The target is a MarR family transcriptional regulator from Shewanella.

Target sequence: MENNTNDLRAVSIFINAMSNHKLSKADILLLNYLMMKYAGFEQGKNFVINQSKIAEDFALKQPNVSRSIKKLVASGLLKSEGLNTFSIDMK

Starting nanobody, numbered sequentially along the chain: QVQLQESGGGLVQPGGSLRLSCAASGTDVRLKIMGWYRQAPGKERELVASIFVLGITLYAESVEGRFTISRDNVKNTLYLQMNSLKPEDTAMYYCRDILTDSWGQGTQVTVSS

Predicted structure:
């Protein structure tokens, strides 16, 4: 039940993000990855993003991963908590 | 624990087709970010295709238009349909659950006349 609720919330957030923001494919994939990786965290719980690992796993260039993270923060889809620490803001 | 078992590799002529399967247990392929990777002799393992939640896909440029990643929720199985195969597609192909960093043991694909 709780896992299905988190999955449905994740789907809703993806749909809203694609509708309300000018996100590239890389931005959407990154958001998808972060939400699924951290879906078991309480809302607002902090995590560190390993940008080089993400770039390697998905054959992306690290500057593009960095740009996508900044865009997600600017869009309010990801909240910066300081020095490589983030949380997911699911308003 | 996640267990992944690839199958469907083999020897095929250029221009031919193969479908790789990855049977999964200990995970639900529908709810994960899954991928196919390949490694040719003397080369590093490289991404071939990945599939994200909501069915969003990512392909390596070298295979786009020829390969299709998909999954079957009933069988809990990930697929890679490979069409228009070329000799440069020869490699060991690995299934991966990217979120847990779990790998299968691989299946060999050899494209040769």
């Amino acid at each position: 039940m709780e896992n299905n609720t988190n999955d449905l919330r994740a789907v809703s957030i993806f749909i809203n993000a694609m509708s309300n923001h000018k996100l590239s494919k890389a931005d959407i994939l990154l958001l998808n990855y972060l939400m699924m990786k951290y879906a078991g965290f309480e809302q607002g719980k902090n995590f560190v993003i390993n940008q080089s690992k993400i770039a390697e796993d998905f054959a992306l260039k690290q500057p593009n991963v960095s740009r996508s993270i900044k865009k997600l923060v600017a869009s309010g889809l990801l909240k910066s908590e300081g020095l490589n620490t983030f949380s997911i803001d699911m308003k | 624990q996640v267990q992944l078992q690839e199958s469907g590799g083999g020897l095929v002529q250029p221009g031919g087709s193969l479908r790789l399967s990855c049977a999964a247990s200990g995970t639900d392929v529908r709810l994960k970010i899954m991928g196919w990777y390949r490694q040719a002799p003397g080369k590093e393992r490289e991404l071939v295709a990945s599939i994200f939640v909501l069915g969003i896909t990512l392909y390596a440029e070298s295979v786009e238009g020829r390969f299709t990643i998909s999954r079957d929720n009933v069988k809990n199985t990930l697929y890679l349909q490979m069409n228009s195969l070329k000799p440069e597609d020869t490699a060991m192909y690995y299934c991966r659950d990217i979120l847990t960093d779990s790998w299968g043991q691989g299946t060999q694909v050899t494209v040769s006349s």

All structures and changes in binding described here are computed predictions, not measurements.

## Variant 1: I33L and F52L

In the binder, I33 of CDR1 rests against target Y33 and F58, and F52 of CDR2 against target L29, N32 and F58. With leucine at both positions, the design is predicted to bind far worse, so the starting design remains the running best. No reliable complex emerges. Both residues meet target F58, so reshaping them together may spoil a shared fit.

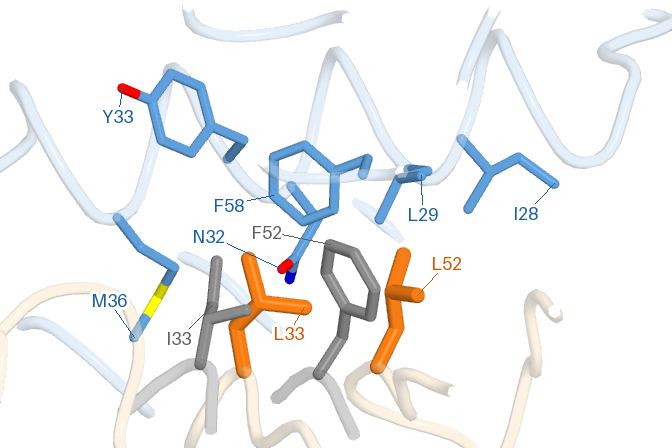
Binder F52L and I33L near target L29, N32, Y33 and F58, with old side chains gray, new ones orange and target residues blue. The close-ups each come from a single predicted structure, whose polar contacts are dashed; the discussion ignores those that don't recur across predictions.

## Variant 2: I33V and L58Q

Binder I33 shrinks to valine, and L58, a CDR2 residue touching target L29 and F58, becomes glutamine. The predicted effect is positive, and this becomes the running best. V33 keeps target F58 but loses target Y33. Q58 preserves leucine's packing and adds a hydrogen bond to the backbone of target F58. That may help, though neither substitution is isolated.

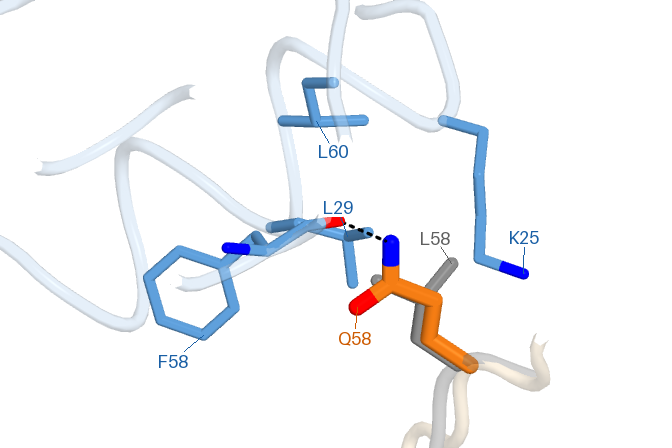
L58Q beside target K25, L29, F58 and L60.

## Variant 3: F52N and L99I

Asparagine replaces the binder's F52 ring, which covers target L29, N32 and F58. Isoleucine replaces CDR3's L99, which lies against target Y33, M36 and K37. The variant ranks far worse and has no trustworthy pose. A small polar residue probably covers the ring's largely hydrophobic site poorly.

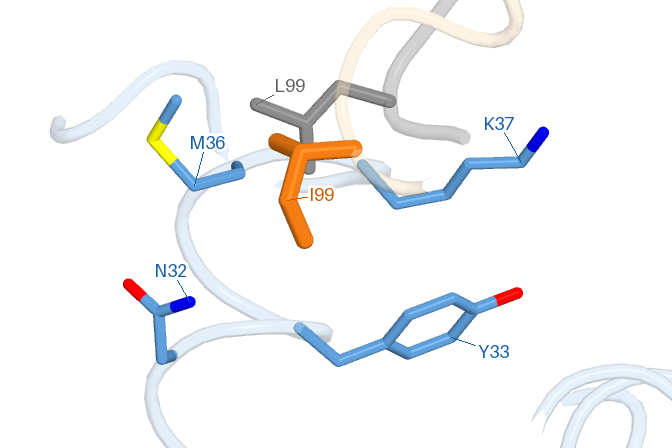
L99I beside target Y33, M36 and K37.

## Variant 4: R30P and G55D

Neither binder R30 in CDR1 nor G55 in CDR2 has a steady target contact. The pair is superior by the score and joins the running best. The new residues also lack steady contacts, but binder K32 gains a salt bridge to target D7. An indirect effect on loop shape is possible.

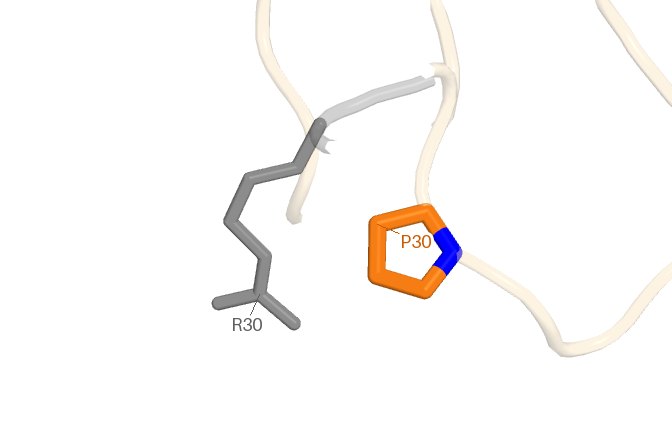
R30P, with the old binder laid onto the new pose and no target residue close enough to draw.

## Variant 5: V53L and Q58P

Binder V53 touches target M36 and hydrogen-bonds through its backbone to target N32. Binder Q58 contacts target L29 and the target F58 backbone. Predicted binding is far worse after these substitutions. L53 keeps valine's contacts and reaches target V11, but P58 loses the hydrogen bond, and binder T57 loses its backbone bond to target K25. Proline may distort this stretch of CDR2.

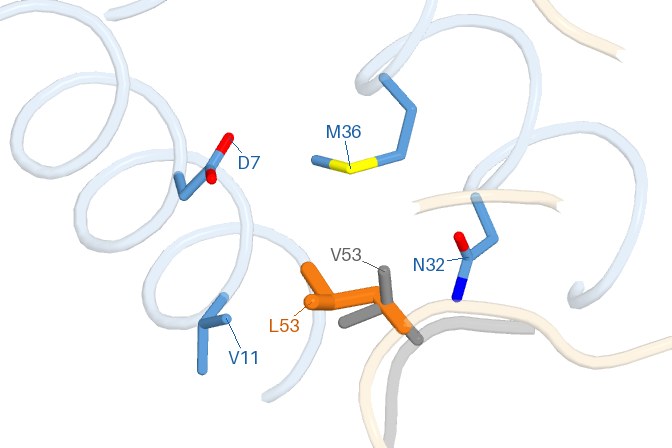
V53L beside target V11, N32 and M36.

## Variant 6: V53P and L54I

Binder V53, bonded to target N32, changes along with L54, which sits against target F14 and I15. The predicted effect is strongly negative. Proline has no backbone NH to donate, which may explain why the N32 bond disappears. I54 shifts to target V11, and binder V33, Q58 and I98 lose contacts with target F58, suggesting a wider displacement.

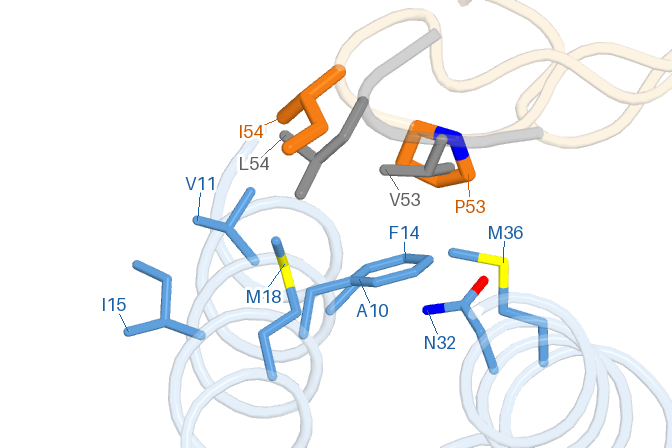
V53P and L54I near target V11, F14, I15, N32 and M36.

## Variant 7: K32Q and L99F

Binder K32 pairs with target D7 and touches target M36, while binder L99 meets target Y33, M36 and K37. This variant is far inferior by the score, with no dependable pose. Neutral glutamine cannot form the salt bridge, and phenylalanine may crowd leucine's site.

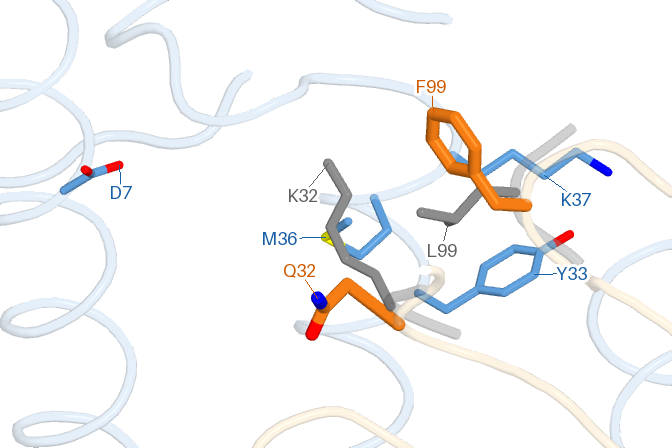
L99F and K32Q near target D7, Y33, M36 and K37.

## Variant 8: Q58F and D101S

These substitutions replace binder Q58, hydrogen-bonded to the target backbone, and CDR3's D101, which forms a salt bridge with target K53. The design ranks far worse and cannot be placed with confidence. The ring may be too bulky, and serine removes a charge complementary to the lysine.

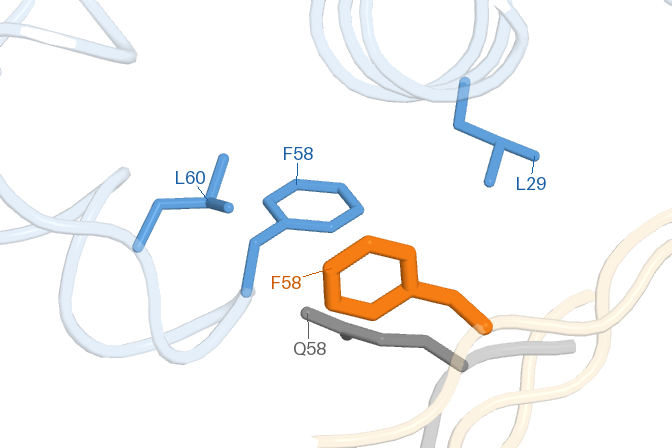
Q58F beside target L29, F58 and L60.

## Variant 9: F52I and Q58M

Binder F52 and Q58 both contact target L29 and F58. With isoleucine and methionine in their places, the design is predicted to bind far worse. Its pose is uncertain, but branching close to the backbone may make isoleucine a poor substitute for the ring.

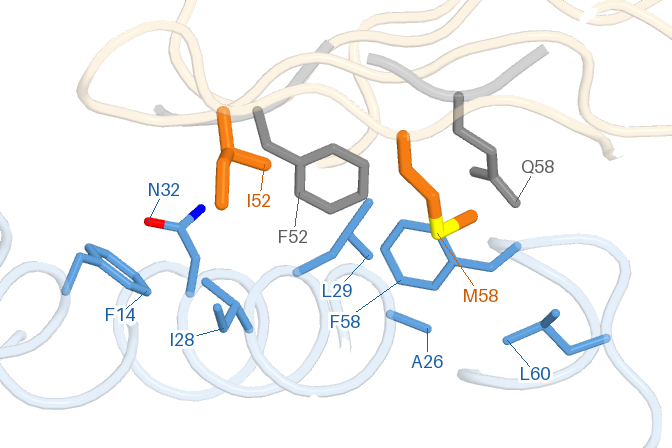
F52I and Q58M near target L29, N32 and F58.

## Variant 10: I56V and R96S

In CDR2, binder I56 touches target F14 and I28. In CDR3, R96 forms a salt bridge with target D57, despite lying near the positive target K53. The predicted effect is heavily negative, leaving no credible pose. Losing that bridge, trimming the hydrophobic contact, or both could be responsible.

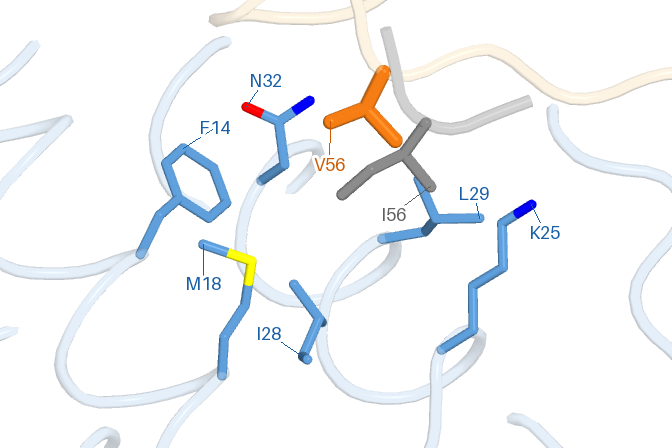
I56V beside target F14, I28 and L29.

## Variant 11: P30R and Q58L

Binder P30, with no steady contact, and Q58, with its bond to the target backbone, return to their starting identities. The variant ranks about level with the running best, which stays. L58 lies against target L29 and F58, and binder S50 gains contact with that same ring. Packing may compensate for the hydrogen bond, and neither P30 nor Q58 appears essential.

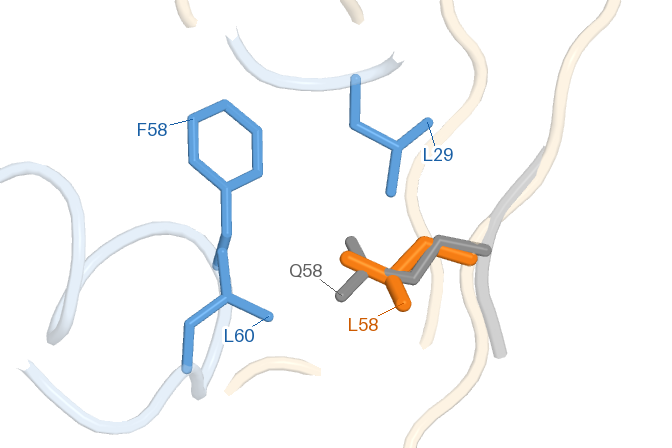
Q58L beside target L29, F58 and L60.

## Variant 12: S50N and F52I

Binder S50 in CDR2 only grazes target F58, while binder F52 contacts it along with target L29 and N32. The design is predicted to bind worse. N50 now meets the target ring, but I52 does not, and binder V53 loses its backbone bond to target N32. Asparagine seemingly cannot make up for the altered fit.

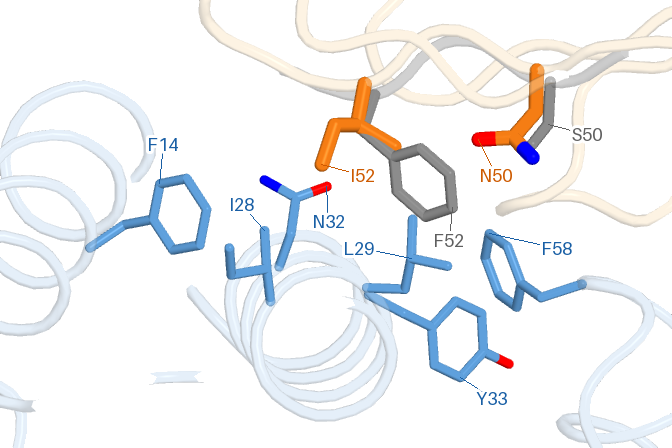
F52I and S50N near target L29, N32 and F58.

## Variant 13: V33T and L99F

Binder V33 now sits against target M36 and F58, and binder L99 against target Y33, M36 and K37. By the score, the variant is far inferior, and its pose is unresolved. Threonine brings a hydroxyl into a nonpolar contact. L99F also appears in variant 7, which strengthens the suspicion of crowding without isolating it.

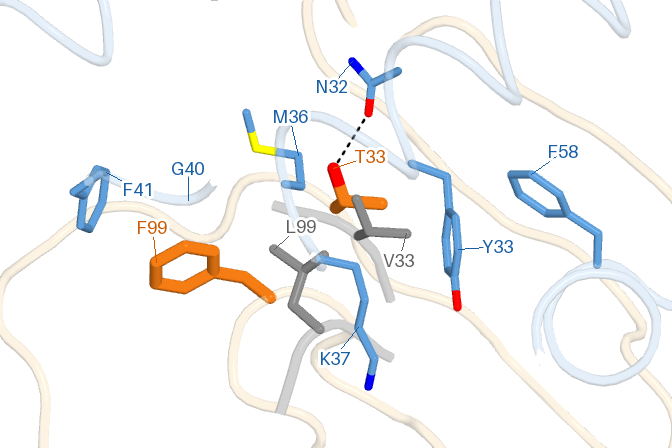
L99F and V33T near target Y33, M36, K37 and F58.

## Variant 14: V33F and S50V

Both binder residues border target F58, with V33 pressing against it and S50 just brushing it. The pair ranks far worse and yields no convincing complex. Extra bulk around this ring may keep the surfaces apart.

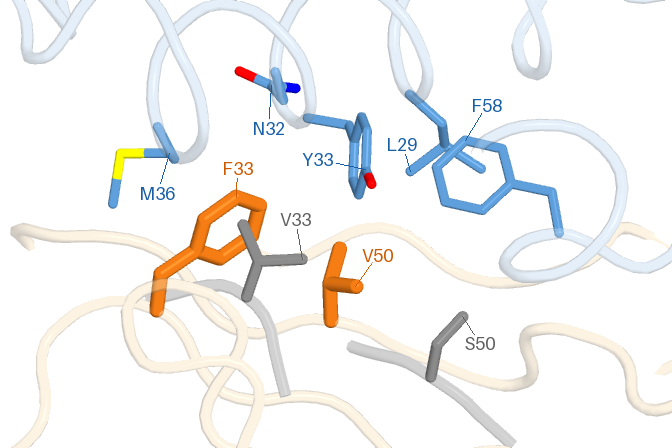
V33F and S50V near target Y33, M36 and F58.

## Variant 15: F52L and Q58N

Both substitutions shrink binder residues that contact target L29 and F58. The predicted effect is roughly neutral, so the running best stands. L52 retains the ring's partners and N58 keeps the bond to the target backbone, although the T57 bond to target K25 and the D101 bridge to target K53 disappear. Leucine can therefore serve at binder position 52, hinting that variant 1 suffered from I33L or from the combination.

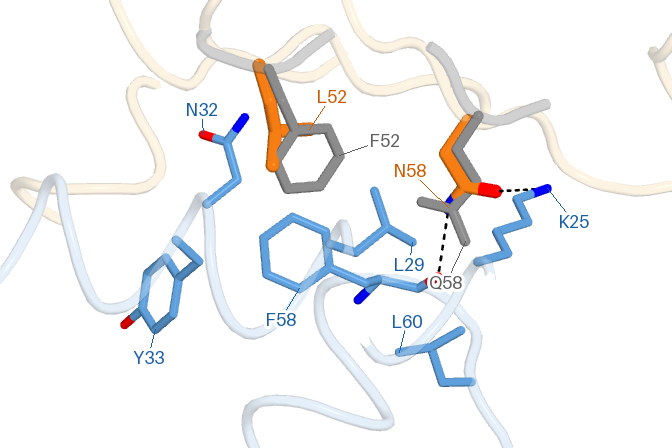
F52L and Q58N near target L29, N32 and F58.

## Variant 16: F52V and Q58W

Of the two binder residues flanking target L29, F52 becomes smaller and Q58 larger. The design is predicted to bind far worse, with no reliable placement. Valine may leave a gap where the ring was, while tryptophan may overfill its site.

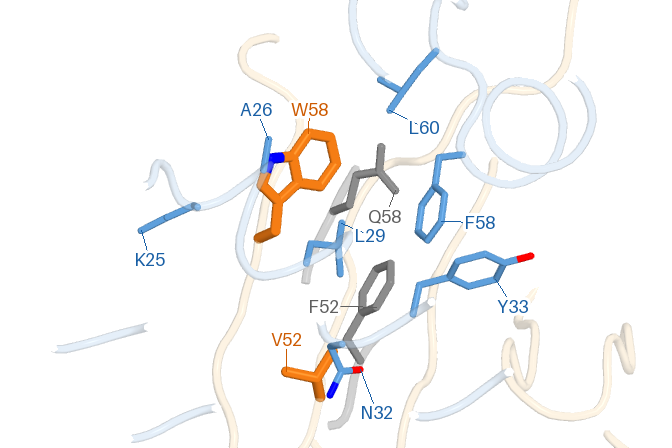
F52V and Q58W near target L29, N32, F58 and L60.

## Variant 17: L54Y and L99N

One binder leucine, L54, contacts target F14 and I15, and the other, L99, contacts target Y33, M36 and K37. The predicted effect is sharply negative, and no pose is well supported. Tyrosine may be too large, and asparagine too polar, for these hydrophobic contacts.

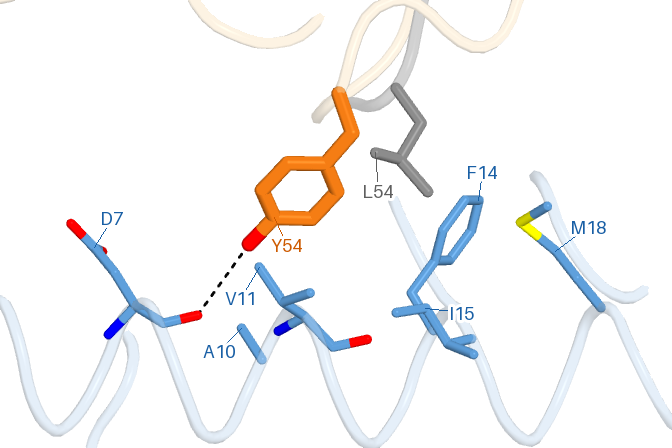
L54Y beside target V11, F14 and I15.

## Variant 18: I98L and L99I

In CDR3, binder I98 touches target Y33 and F58, next to L99 on target Y33, M36 and K37. The swap ranks better and becomes the running best. L98 keeps only target F58, while I99 retains leucine's partners and adds a backbone hydrogen bond to target K37. Binder V33 and F52 gain contact with target Y33, suggesting a closer fit. Since L99I is tolerated here, F52N is the likelier problem in variant 3.

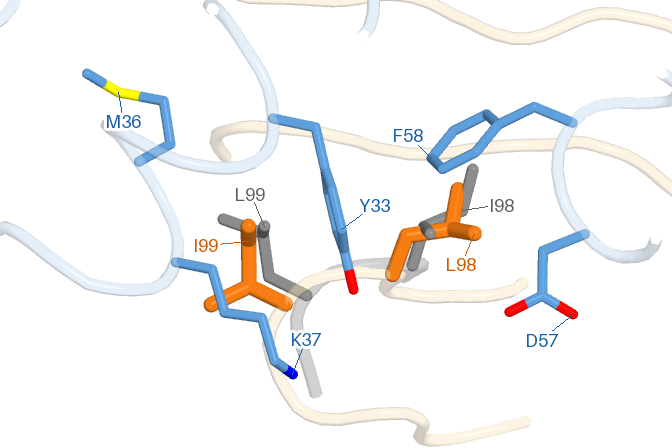
L99I and I98L near target Y33, M36, K37 and F58.

## The resulting design

Variant 18 is the best overall, carrying R30P, I33V, G55D, L58Q, I98L and L99I. It is predicted to bind far better than the starting design, with a confidently modelled interface.

Final sequence: QVQLQESGGGLVQPGGSLRLSCAASGTDVPLKVMGWYRQAPGKERELVASIFVLDITQYAESVEGRFTISRDNVKNTLYLQMNSLKPEDTAMYYCRDLITDSWGQGTQVTVSS

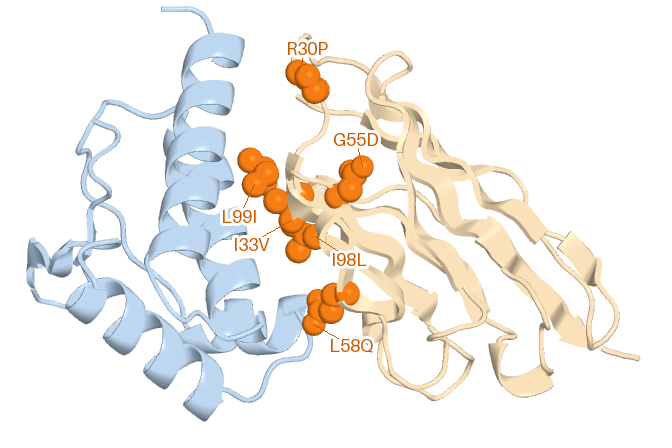
The final complex, with the target pale blue, the binder pale orange and side chains that differ from the start as orange spheres.

## What this target wants

The predictions favor closely fitted hydrophobic packing on target L29, Y33, M36 and F58. In the binder, this means a small nonpolar residue at 33, phenylalanine or leucine at 52, framework L47, and aliphatic residues at 98 and 99. Binder L54 and I56 extend the contact to target F14. Binder position 58 accepts glutamine, asparagine or leucine.

Polar contacts complete the modelled interface. Binder K32, R96 and D101 pair with target D7, D57 and K53, respectively. The backbones of binder V53, T57 and I99 bond to target N32, K25 and K37, and binder Y37 bonds to the target D57 backbone.

The predictions disfavor aromatic residues at binder positions 33, 54, 58 and 99, proline at 53 or 58, asparagine, valine or isoleucine at 52, and removal of the paired charges. Because every substitution comes with a partner, each of these warnings remains an inference.